The target was Glutaredoxin-1 from Plasmodium.

Target sequence: MAGTSEAVKKWVNKIIEENIIAVFAKTECPYCIKAISILKGYNLNSHMHVENIEKNPDMANIQAYLKELTGKSSVPRIFINKDVVGGCDDLVKENDEGKLKERLQKLGLVN

Starting minibinder sequence: SDEEVYEERAEFTPEDIDEMMRKFEGFKRELRRRHPGMSPDERARRQREFFDPLYREVKARAVRRLKRELARRGRSNYQ

In silico complex, binder last:
């Protein structure tokens, strides 16, 4: 049992590490749809991994680890260049304030 | 299945997303106004019951739009 939880943590960490933009989501989640749409507006598809956790049998362990990492288990959970962005409201706020564009510019992904 | 492929490929327009978010936020607001004492679990259930069919309706429209575009171009269901 401990190995299963540890395997989930390694797997979540790998997704965050291997993808400049990592979004843990659910397919029919309104805020997930909105957050993904904002990110797609920057043409980031080749750098983005969306993990629909409701399709994963380890969903509960994934959400528990996301809560450990970020303080919340709810989706969307968004990471950019390994940094925690948070959820949809956090992404919208950063986007409205120009901070999201600044993150992406520093990474060389937008002009 | 073929339909699952179309569903995976079909993209929402900004208008689709605005529609879904506006209707969902409106439903949340109405639910809070009419049922202010509703438990968090029941509120979540009602919100899923509202949004799931809305999502499926808008996705179905997106799929029809994709199919029409592919037919117009003389292409079918790939890439």
């Amino acid at each position: 049992m401990a190995g299963t939880s540890e395997a989930v943590k390694k797997w979540v960490n790998k997704i965050i590490e291997e993808n400049i933009i990592a979004v843990f989501a659910k397919t029919e989640c309104p805020y997930c749809i909105k957050a993904i749409s904002i990110l797609k507006g920057y043409n980031l598809n080749s750098h983005m991994h969306v993990e629909n956790i409701e399709k994963n049998p380890d969903m509960a362990n994934i959400q528990a680890y996301l809560k450990e990492l970020t303080g919340k288990s709810s989706v969307p959970r968004i990471f950019i260049n390994k940094d925690v962005v948070g959820g949809c409201d956090d992404l919208v706020k950063e986007n409205d304030e120009g901070k999201l564009k600044e993150r992406l510019q520093k990474l060389g992904l937008v002009n | 299945s073929d339909e699952e492929v179309y569903e995976e490929r079909a993209e929402f327009t900004p208008e689709d997303i605005d529609e879904m978010m506006r209707k969902f936020e409106g439903f949340k607001r109405e639910l809070r106004r009419r049922h202010p004492g509703m438990s968090p679990d029941e509120r979540a259930r009602r919100q899923r019951e509202f949004f799931d069919p809305l999502y499926r309706e808008v996705k179905a429209r997106a799929v029809r739009r994709l199919k029409r575009e592919l037919a117009r171009r003389g292409r079918s269901n790939y890439q």

Every structure and every judgment of binding below came from prediction, and none from measurement.

## Trial 1: Ile17→Val

Ile17, in the binder's second helix, rested against target Ile33 and was shortened to valine. Benchmarked against the starting design, the variant ranked far higher for predicted binding. Val17 kept the contact with Ile33 and also met target Ser37, suggesting that the smaller side chain let the helix settle more snugly. This variant became the reference, the best design so far and the basis for further changes.

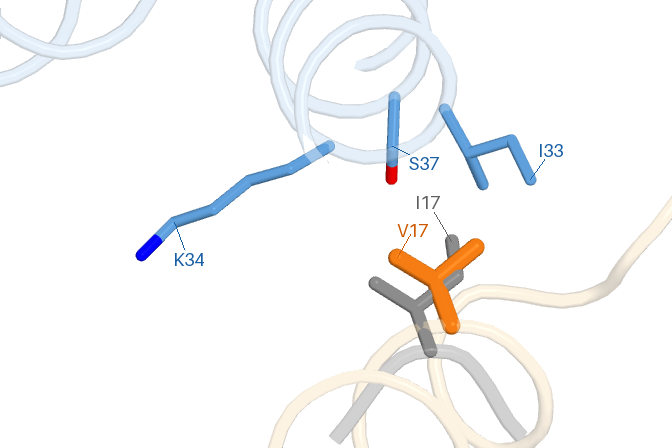
Ile17→Val, with the old side chain in gray, the new one in orange, and target Ile33, Lys34 and Ser37 in blue. In every panel, a dashed line is a polar contact in that particular model; the text counts only contacts that most of the models share.

## Trial 2: Val17→Phe and Asp52→Glu

Binder Val17 lay against target Ile33 and Ser37, while Asp52, in the third helix, sat near the like charge of target Glu28. In the model, Val17→Phe with Asp52→Glu appeared to leave the binder far worse at binding. No reliable pose emerged. Crowding by the ring or continued charge repulsion could have been responsible, but this trial could not separate them.

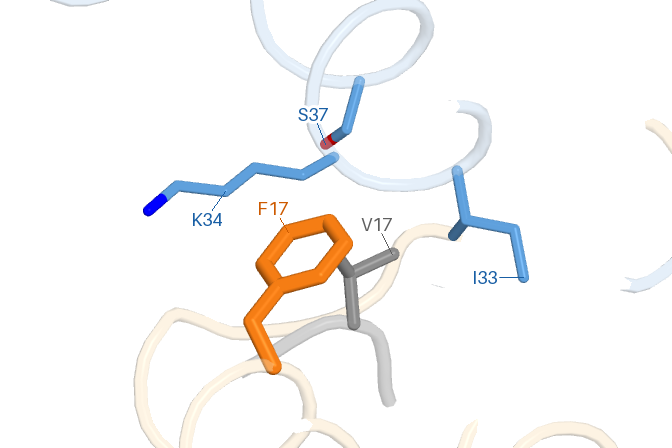
Val17→Phe beside target Ile33, Lys34 and Ser37.

## Trial 3: Arg75→Leu

Arg75 lay in a binder loop and made no lasting contact with the target. Once Arg75→Leu was made, the binder was predicted to grip about as tightly as the reference. Leucine found no partner either, which probably explained why losing the charge mattered so little. Arg75 was retained.

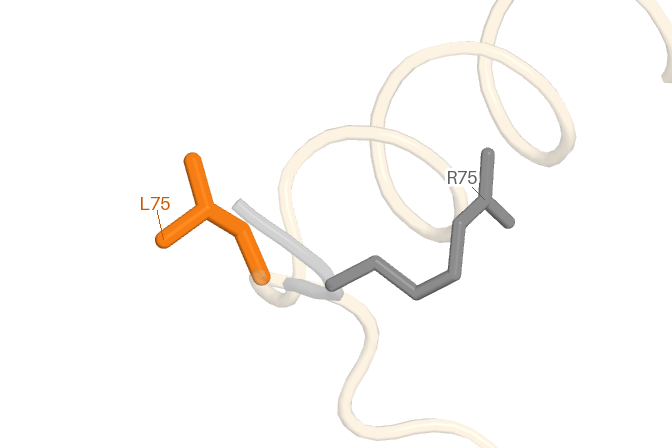
Arg75→Leu, with the old binder laid onto the new pose and no target residue close enough to draw.

## Trial 4: Phe51→Ile

Phe51, in the binder's third helix, pressed against target Glu28, Pro30 and Ile33. In the prediction, the Phe51→Ile variant seemed to bind far less strongly than the reference. Ile51 reached only Pro30. Binder Val17 traded target Ser37 for Lys34, and binder Tyr55 picked up target Thr27. A short, branched side chain apparently could not cover the surface spanned by a flat ring.

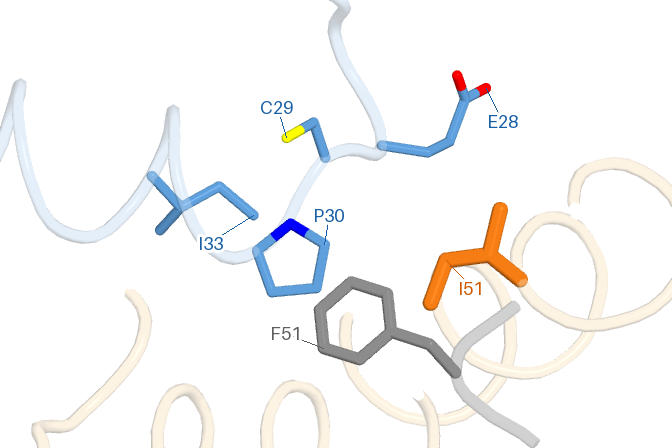
Phe51→Ile among target Glu28, Cys29, Pro30 and Ile33.

## Trial 5: Ser76→Thr

Ser76→Thr added a methyl group to a binder loop residue with no steady partner on the target. The modeled complex suggested that binding was essentially unchanged from the reference. Thr76 also stayed out of the interface, so the methyl presumably had nothing to engage. The change was not kept.

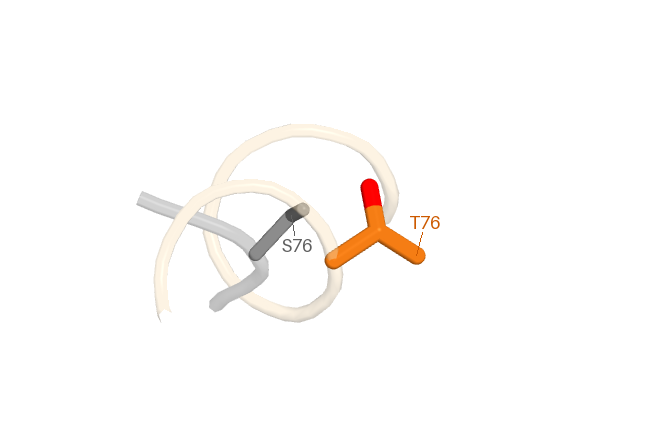
Ser76→Thr, with no target residue near enough to show.

## Trial 6: Tyr55→His and Asn77→Pro

Tyr55, in the binder's third helix, leaned on target Glu28 and Ile33, whereas the binder's loop residue Asn77 had no stable contact. With Tyr55→His and Asn77→Pro, the variant was expected to bind more tightly than the reference. His55 touched only Glu28, and Pro77 remained free of the target. A smaller polar ring may have suited the acidic neighbor, or proline may have stiffened the loop, but neither change was tested alone. Both passed into the new reference.

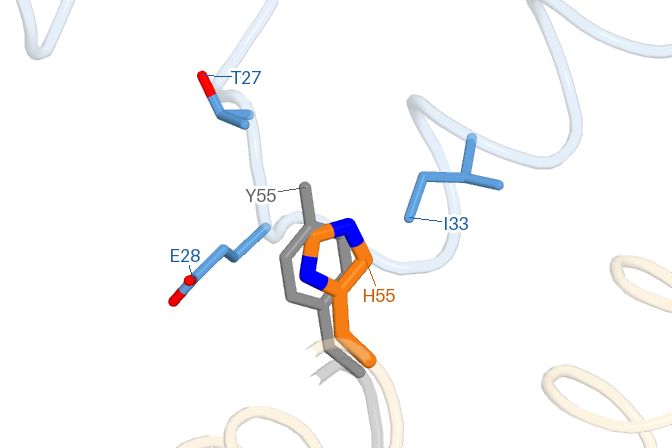
Tyr55→His near target Thr27, Glu28 and Ile33.

## Trial 7: Phe24→Met

Phe24, in the binder's second helix, nestled against target Pro30 and Tyr31. Set against the reference, the Phe24→Met variant ranked far lower for predicted binding. It could not be placed on the target with confidence. Aromatic rings pack well against proline and tyrosine, and flexible methionine, although hydrophobic, probably lacked the necessary flat face.

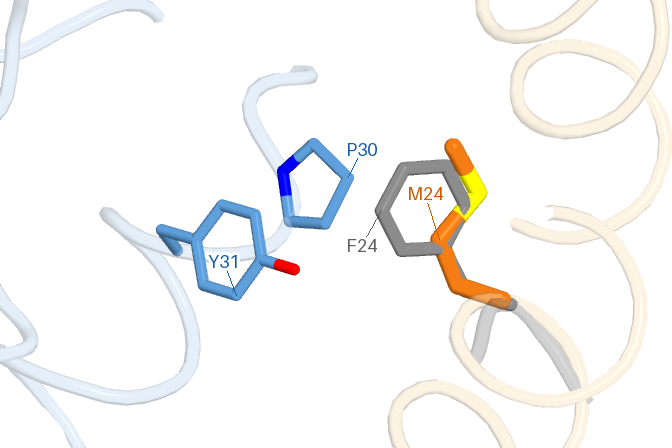
Phe24→Met by target Pro30 and Tyr31, with the variant laid onto the earlier design's pose.

## Trial 8: Met21→Phe

Met21, also in the binder's second helix, contacted target Pro30, Tyr31 and Lys34. As modeled, Met21→Phe appeared to make the design a poorer binder than the reference. Phe21 held Tyr31 and Lys34 but lost Pro30, and binder Glu25 lost its hydrogen bond to Tyr31. Here a flexible chain seemed to follow the target's contour better than a rigid ring.

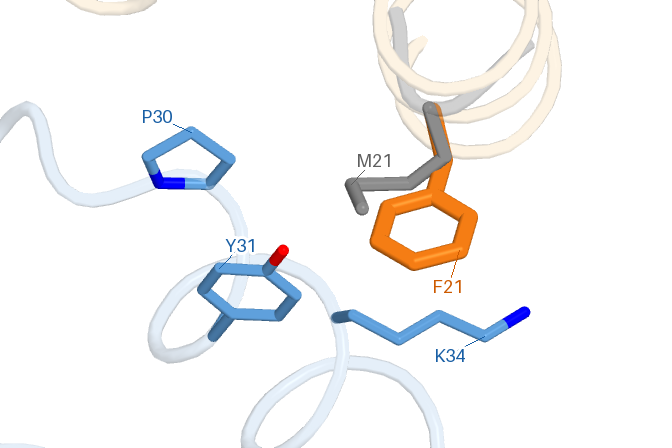
Met21→Phe against target Pro30, Tyr31 and Lys34.

## Trial 9: Phe51→Tyr

Phe51→Tyr added a hydroxyl to the binder ring that covered target Glu28, Pro30 and Ile33. With this change made, the predicted grip was far looser than that of the reference.

The pose shifted, leaving Tyr51 on Pro30 alone. Binder Val17 moved from target Ser37 to Pro30, while binder Met20 met Pro30 and binder Phe12 met Glu28. Binder Phe24 lost Pro30, and binder Lys28 lost its hydrogen bond to target Tyr31. The site probably could not accommodate a polar group at the ring's tip.

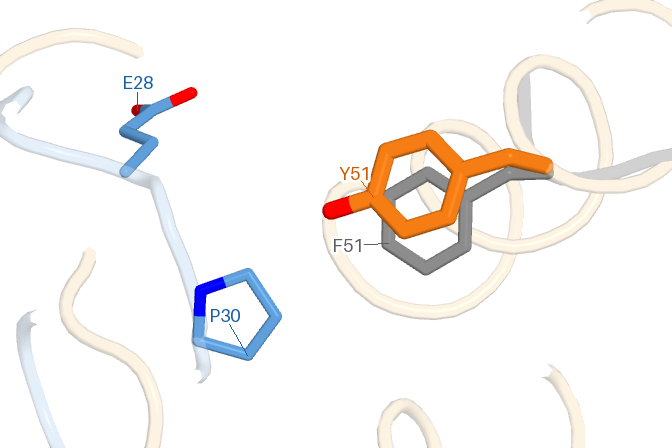
Phe51→Tyr by target Glu28 and Pro30, with the old binder laid onto the new pose.

## Trial 10: Glu11→Ser

Glu11, in a binder loop, only grazed target Lys40. The Glu11→Ser variant seemed, by computation, to bind far less strongly than the reference. Ser11 had no persistent target contact. Loss of attraction to the lysine may have contributed, since charges act at a distance, but the contacts alone did not explain so large a drop.

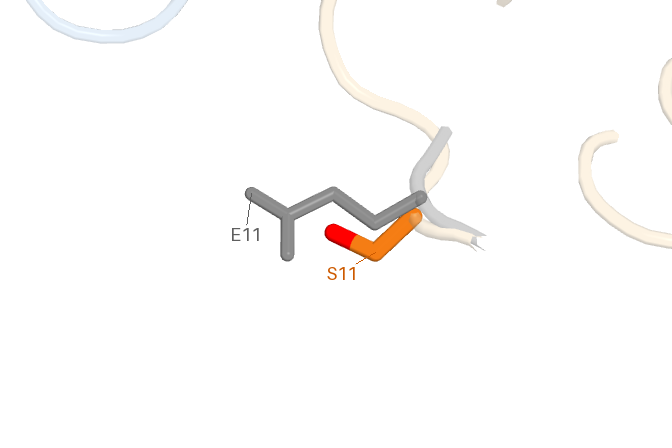
Glu11→Ser, with the old binder laid onto the new pose and no target residue close enough to draw.

## Trial 11: Glu25→Asp and His55→Asn

Glu25, in the binder's second helix, hydrogen-bonded to target Tyr31, and binder His55 rested on target Glu28. The modeled complex suggested that Glu25→Asp with His55→Asn loosened binding relative to the reference. Asp25 scarcely reached Tyr31, Asn55 only brushed target Glu28 and Ile33, and binder Phe51 lost Glu28. Both replacements may have been too short, although their separate costs remained unknown.

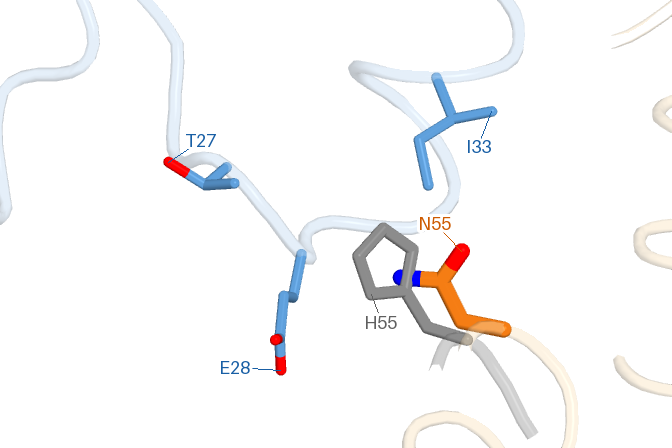
His55→Asn near target Thr27, Glu28 and Ile33.

## Trial 12: Lys28→Leu

Lys28, in the binder's second helix, also formed a hydrogen bond with target Tyr31. The Lys28→Leu variant was expected to bind far more weakly than the reference. The pose moved, Leu28 made only glancing contact with Tyr31, and the bond from binder Glu25 vanished too. Leucine's side chain cannot hydrogen-bond, and the polar contacts around this tyrosine had likely helped to position the helix.

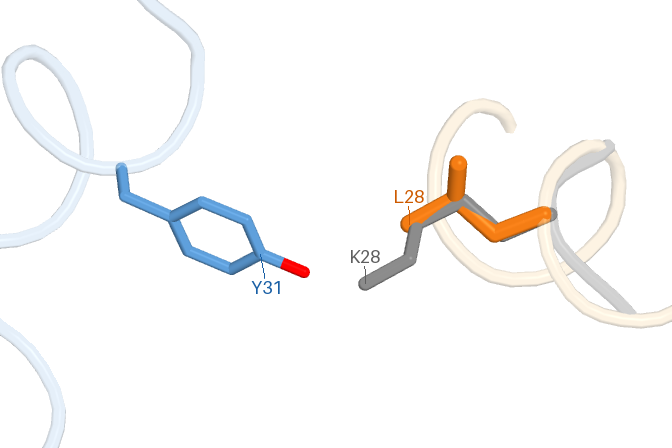
Lys28→Leu beside target Tyr31.

## Trial 13: Phe24→Thr and Phe51→Val

Two binder rings were replaced together: Phe24, which touched target Pro30 and Tyr31, and Phe51, which touched target Glu28, Pro30 and Ile33. Compared with the reference, the variant ranked far lower for computed binding. Thr24 and Val51 each retained only Pro30. Binder Val17 slid from Ile33 to target Lys34, while binder Met20 and Glu25 gained packing against Ile33 and Tyr31, respectively. These adjustments apparently could not replace the lost aromatic surface.

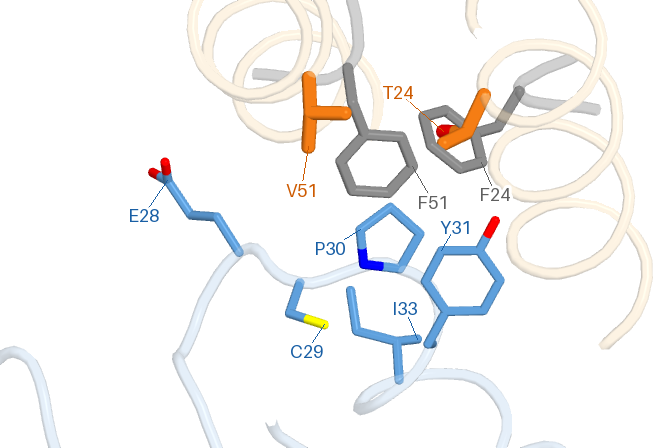
Phe24→Thr and Phe51→Val around target Glu28, Cys29, Pro30, Tyr31 and Ile33.

## Trial 14: Val17→Phe

Binder Val17, seated against target Ile33 and Ser37, was changed to phenylalanine, this time alone. In the model, Val17→Phe appeared to leave the binder far worse at binding than the reference. No dependable pose was found. The ring thus sufficed to do harm without Asp52→Glu, most likely because it was too bulky to fit against the target helix.

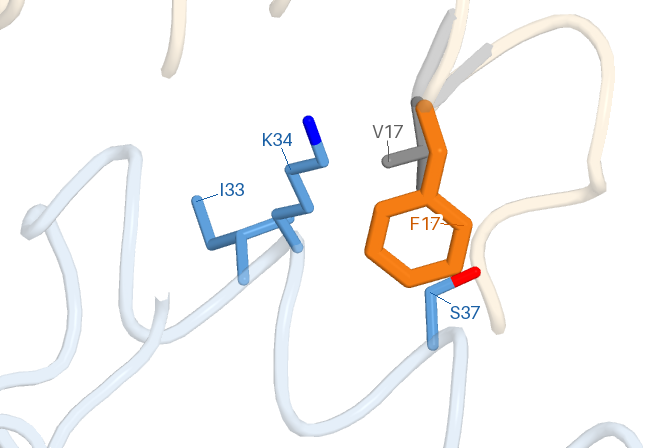
Val17→Phe by target Ile33, Lys34 and Ser37, with the variant laid onto the earlier design's pose.

## Trial 15: Arg73→Ala

Arg73, late in the binder's third helix, had no regular contact with the target. After Arg73→Ala, the binder was predicted to hold on about as tightly as the reference. Ala73 was equally uninvolved, consistent with a position outside the interface, and the change was set aside.

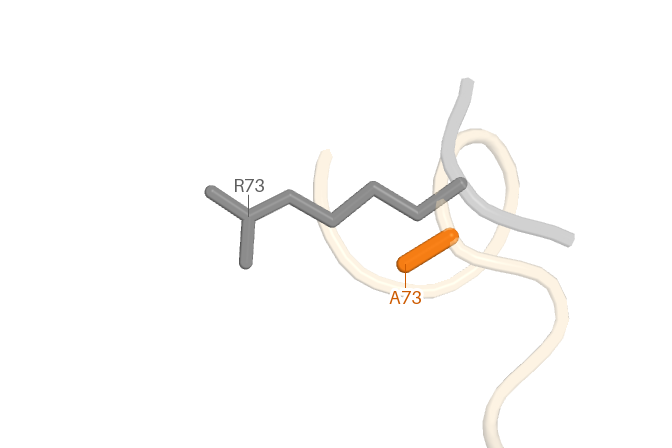
Arg73→Ala, with no target residue near enough to show.

## Trial 16: Val17→Tyr and Met21→Tyr

Binder Val17 met target Ile33 and Ser37, and Met21, one helical turn along, met target Pro30, Tyr31 and Lys34. With tyrosine at both positions, the modeled variant seemed to bind far less strongly than the reference. Its placement on the target was uncertain. Neither change was isolated, but crowding would agree with the effect of phenylalanine at each site.

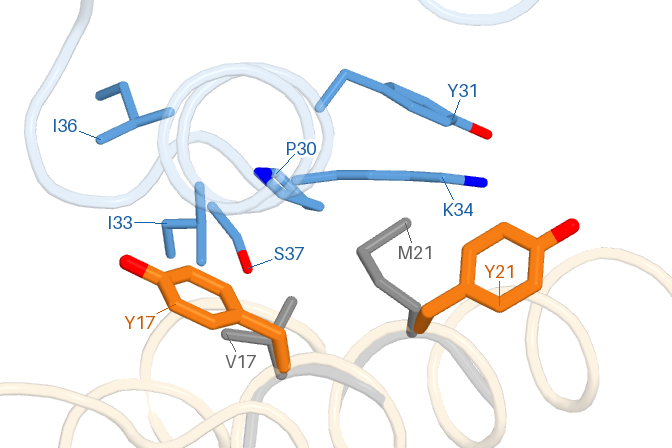
Val17→Tyr and Met21→Tyr by target Pro30, Tyr31, Ile33, Lys34, Ile36 and Ser37, with the variant laid onto the earlier design's pose.

## Trial 17: Asp52→Arg

Asp52→Arg reversed the charge of the binder residue that sat close to the acidic Glu28 of the target. The modeled complex suggested tighter binding than in the reference. Arg52 lay against Glu28 and formed a salt bridge with it. The gain plausibly reflected relief of repulsion, though this trial alone could not distinguish that from the new attraction. The variant became the reference.

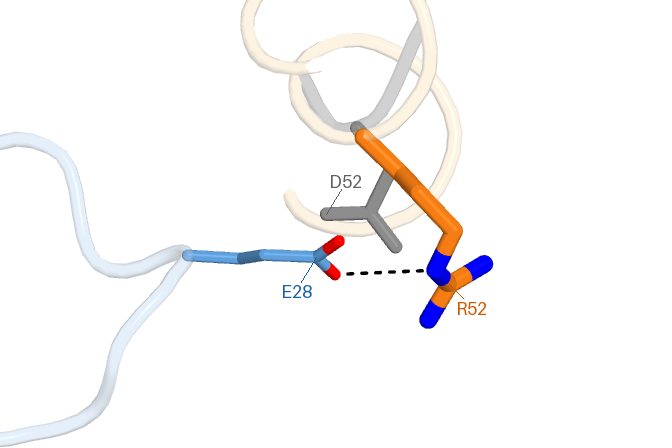
Asp52→Arg beside target Glu28.

## Trial 18: Phe51→Trp

Phe51→Trp enlarged the binder ring lying across target Glu28, Pro30 and Ile33. The variant was expected to bind about as tightly as the reference. Trp51 kept Pro30 and Ile33 and hydrogen-bonded to the backbone of Glu28, while binder Arg52 lost its salt bridge. Unlike the other replacements here, tryptophan still reached Ile33, which may explain why it was tolerated. Phe51 was retained.

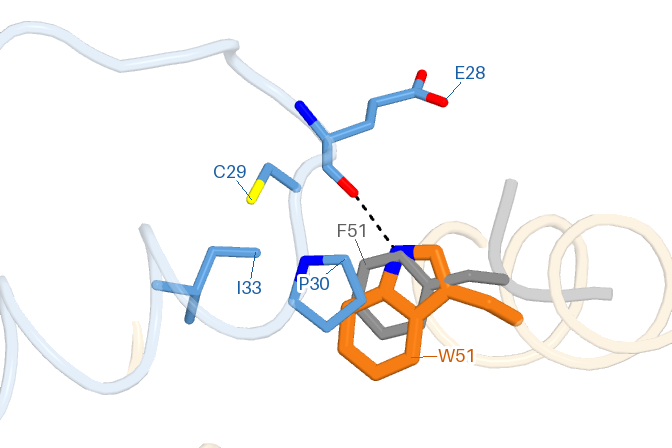
Phe51→Trp among target Glu28, Cys29, Pro30 and Ile33.

## Trial 19: Arg52→Ser

Binder Arg52 lay along target Glu28 and paired with its charge. Benchmarked against the reference, the Arg52→Ser variant ranked about equally for predicted binding. Ser52 made a hydrogen bond to Glu28. Because a neutral residue served as well, removing the aspartate had probably mattered more than adding a salt bridge. The reference kept Arg52.

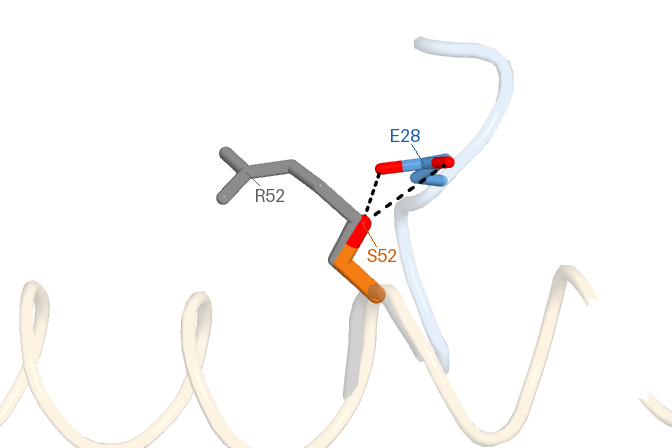
Arg52→Ser beside target Glu28.

## The resulting design and the target's preferences

The best design overall came from trial 17 and carried Ile17→Val, Asp52→Arg, Tyr55→His and Asn77→Pro. It ranked far above the start for predicted binding, and its interface was modeled with confidence.

Final sequence: SDEEVYEERAEFTPEDVDEMMRKFEGFKRELRRRHPGMSPDERARRQREFFRPLHREVKARAVRRLKRELARRGRSPYQ

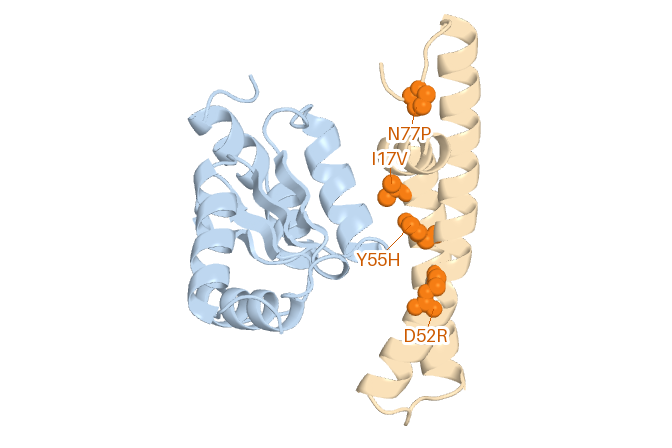
The whole final complex, with the target in pale blue, the binder in pale orange, and side chains that differ from the start as orange spheres.

The predictions favored a closely fitted hydrophobic face over target Pro30, Tyr31 and Ile33. On the binder, this meant a small valine at 17, a flexible methionine at 21, phenylalanine at 24, and phenylalanine or tryptophan at 51. Rings at 17 or 21, nonaromatic replacements at 24 or 51, and tyrosine at 51 were all disfavored.

Around that core, they favored polar partners for the target's side chains. Binder Glu25 and Lys28 hydrogen-bonded to target Tyr31, and binder Glu11 formed a salt bridge with target Lys40 in the final model. Target Glu28 was met by binder His55 and Arg56, and was best served by arginine or serine at binder position 52. Changes at binder positions 73, 75 and 76 made little difference. The predictions argued against removing the charged side chains at binder positions 11 and 28, and against leaving an acid facing target Glu28.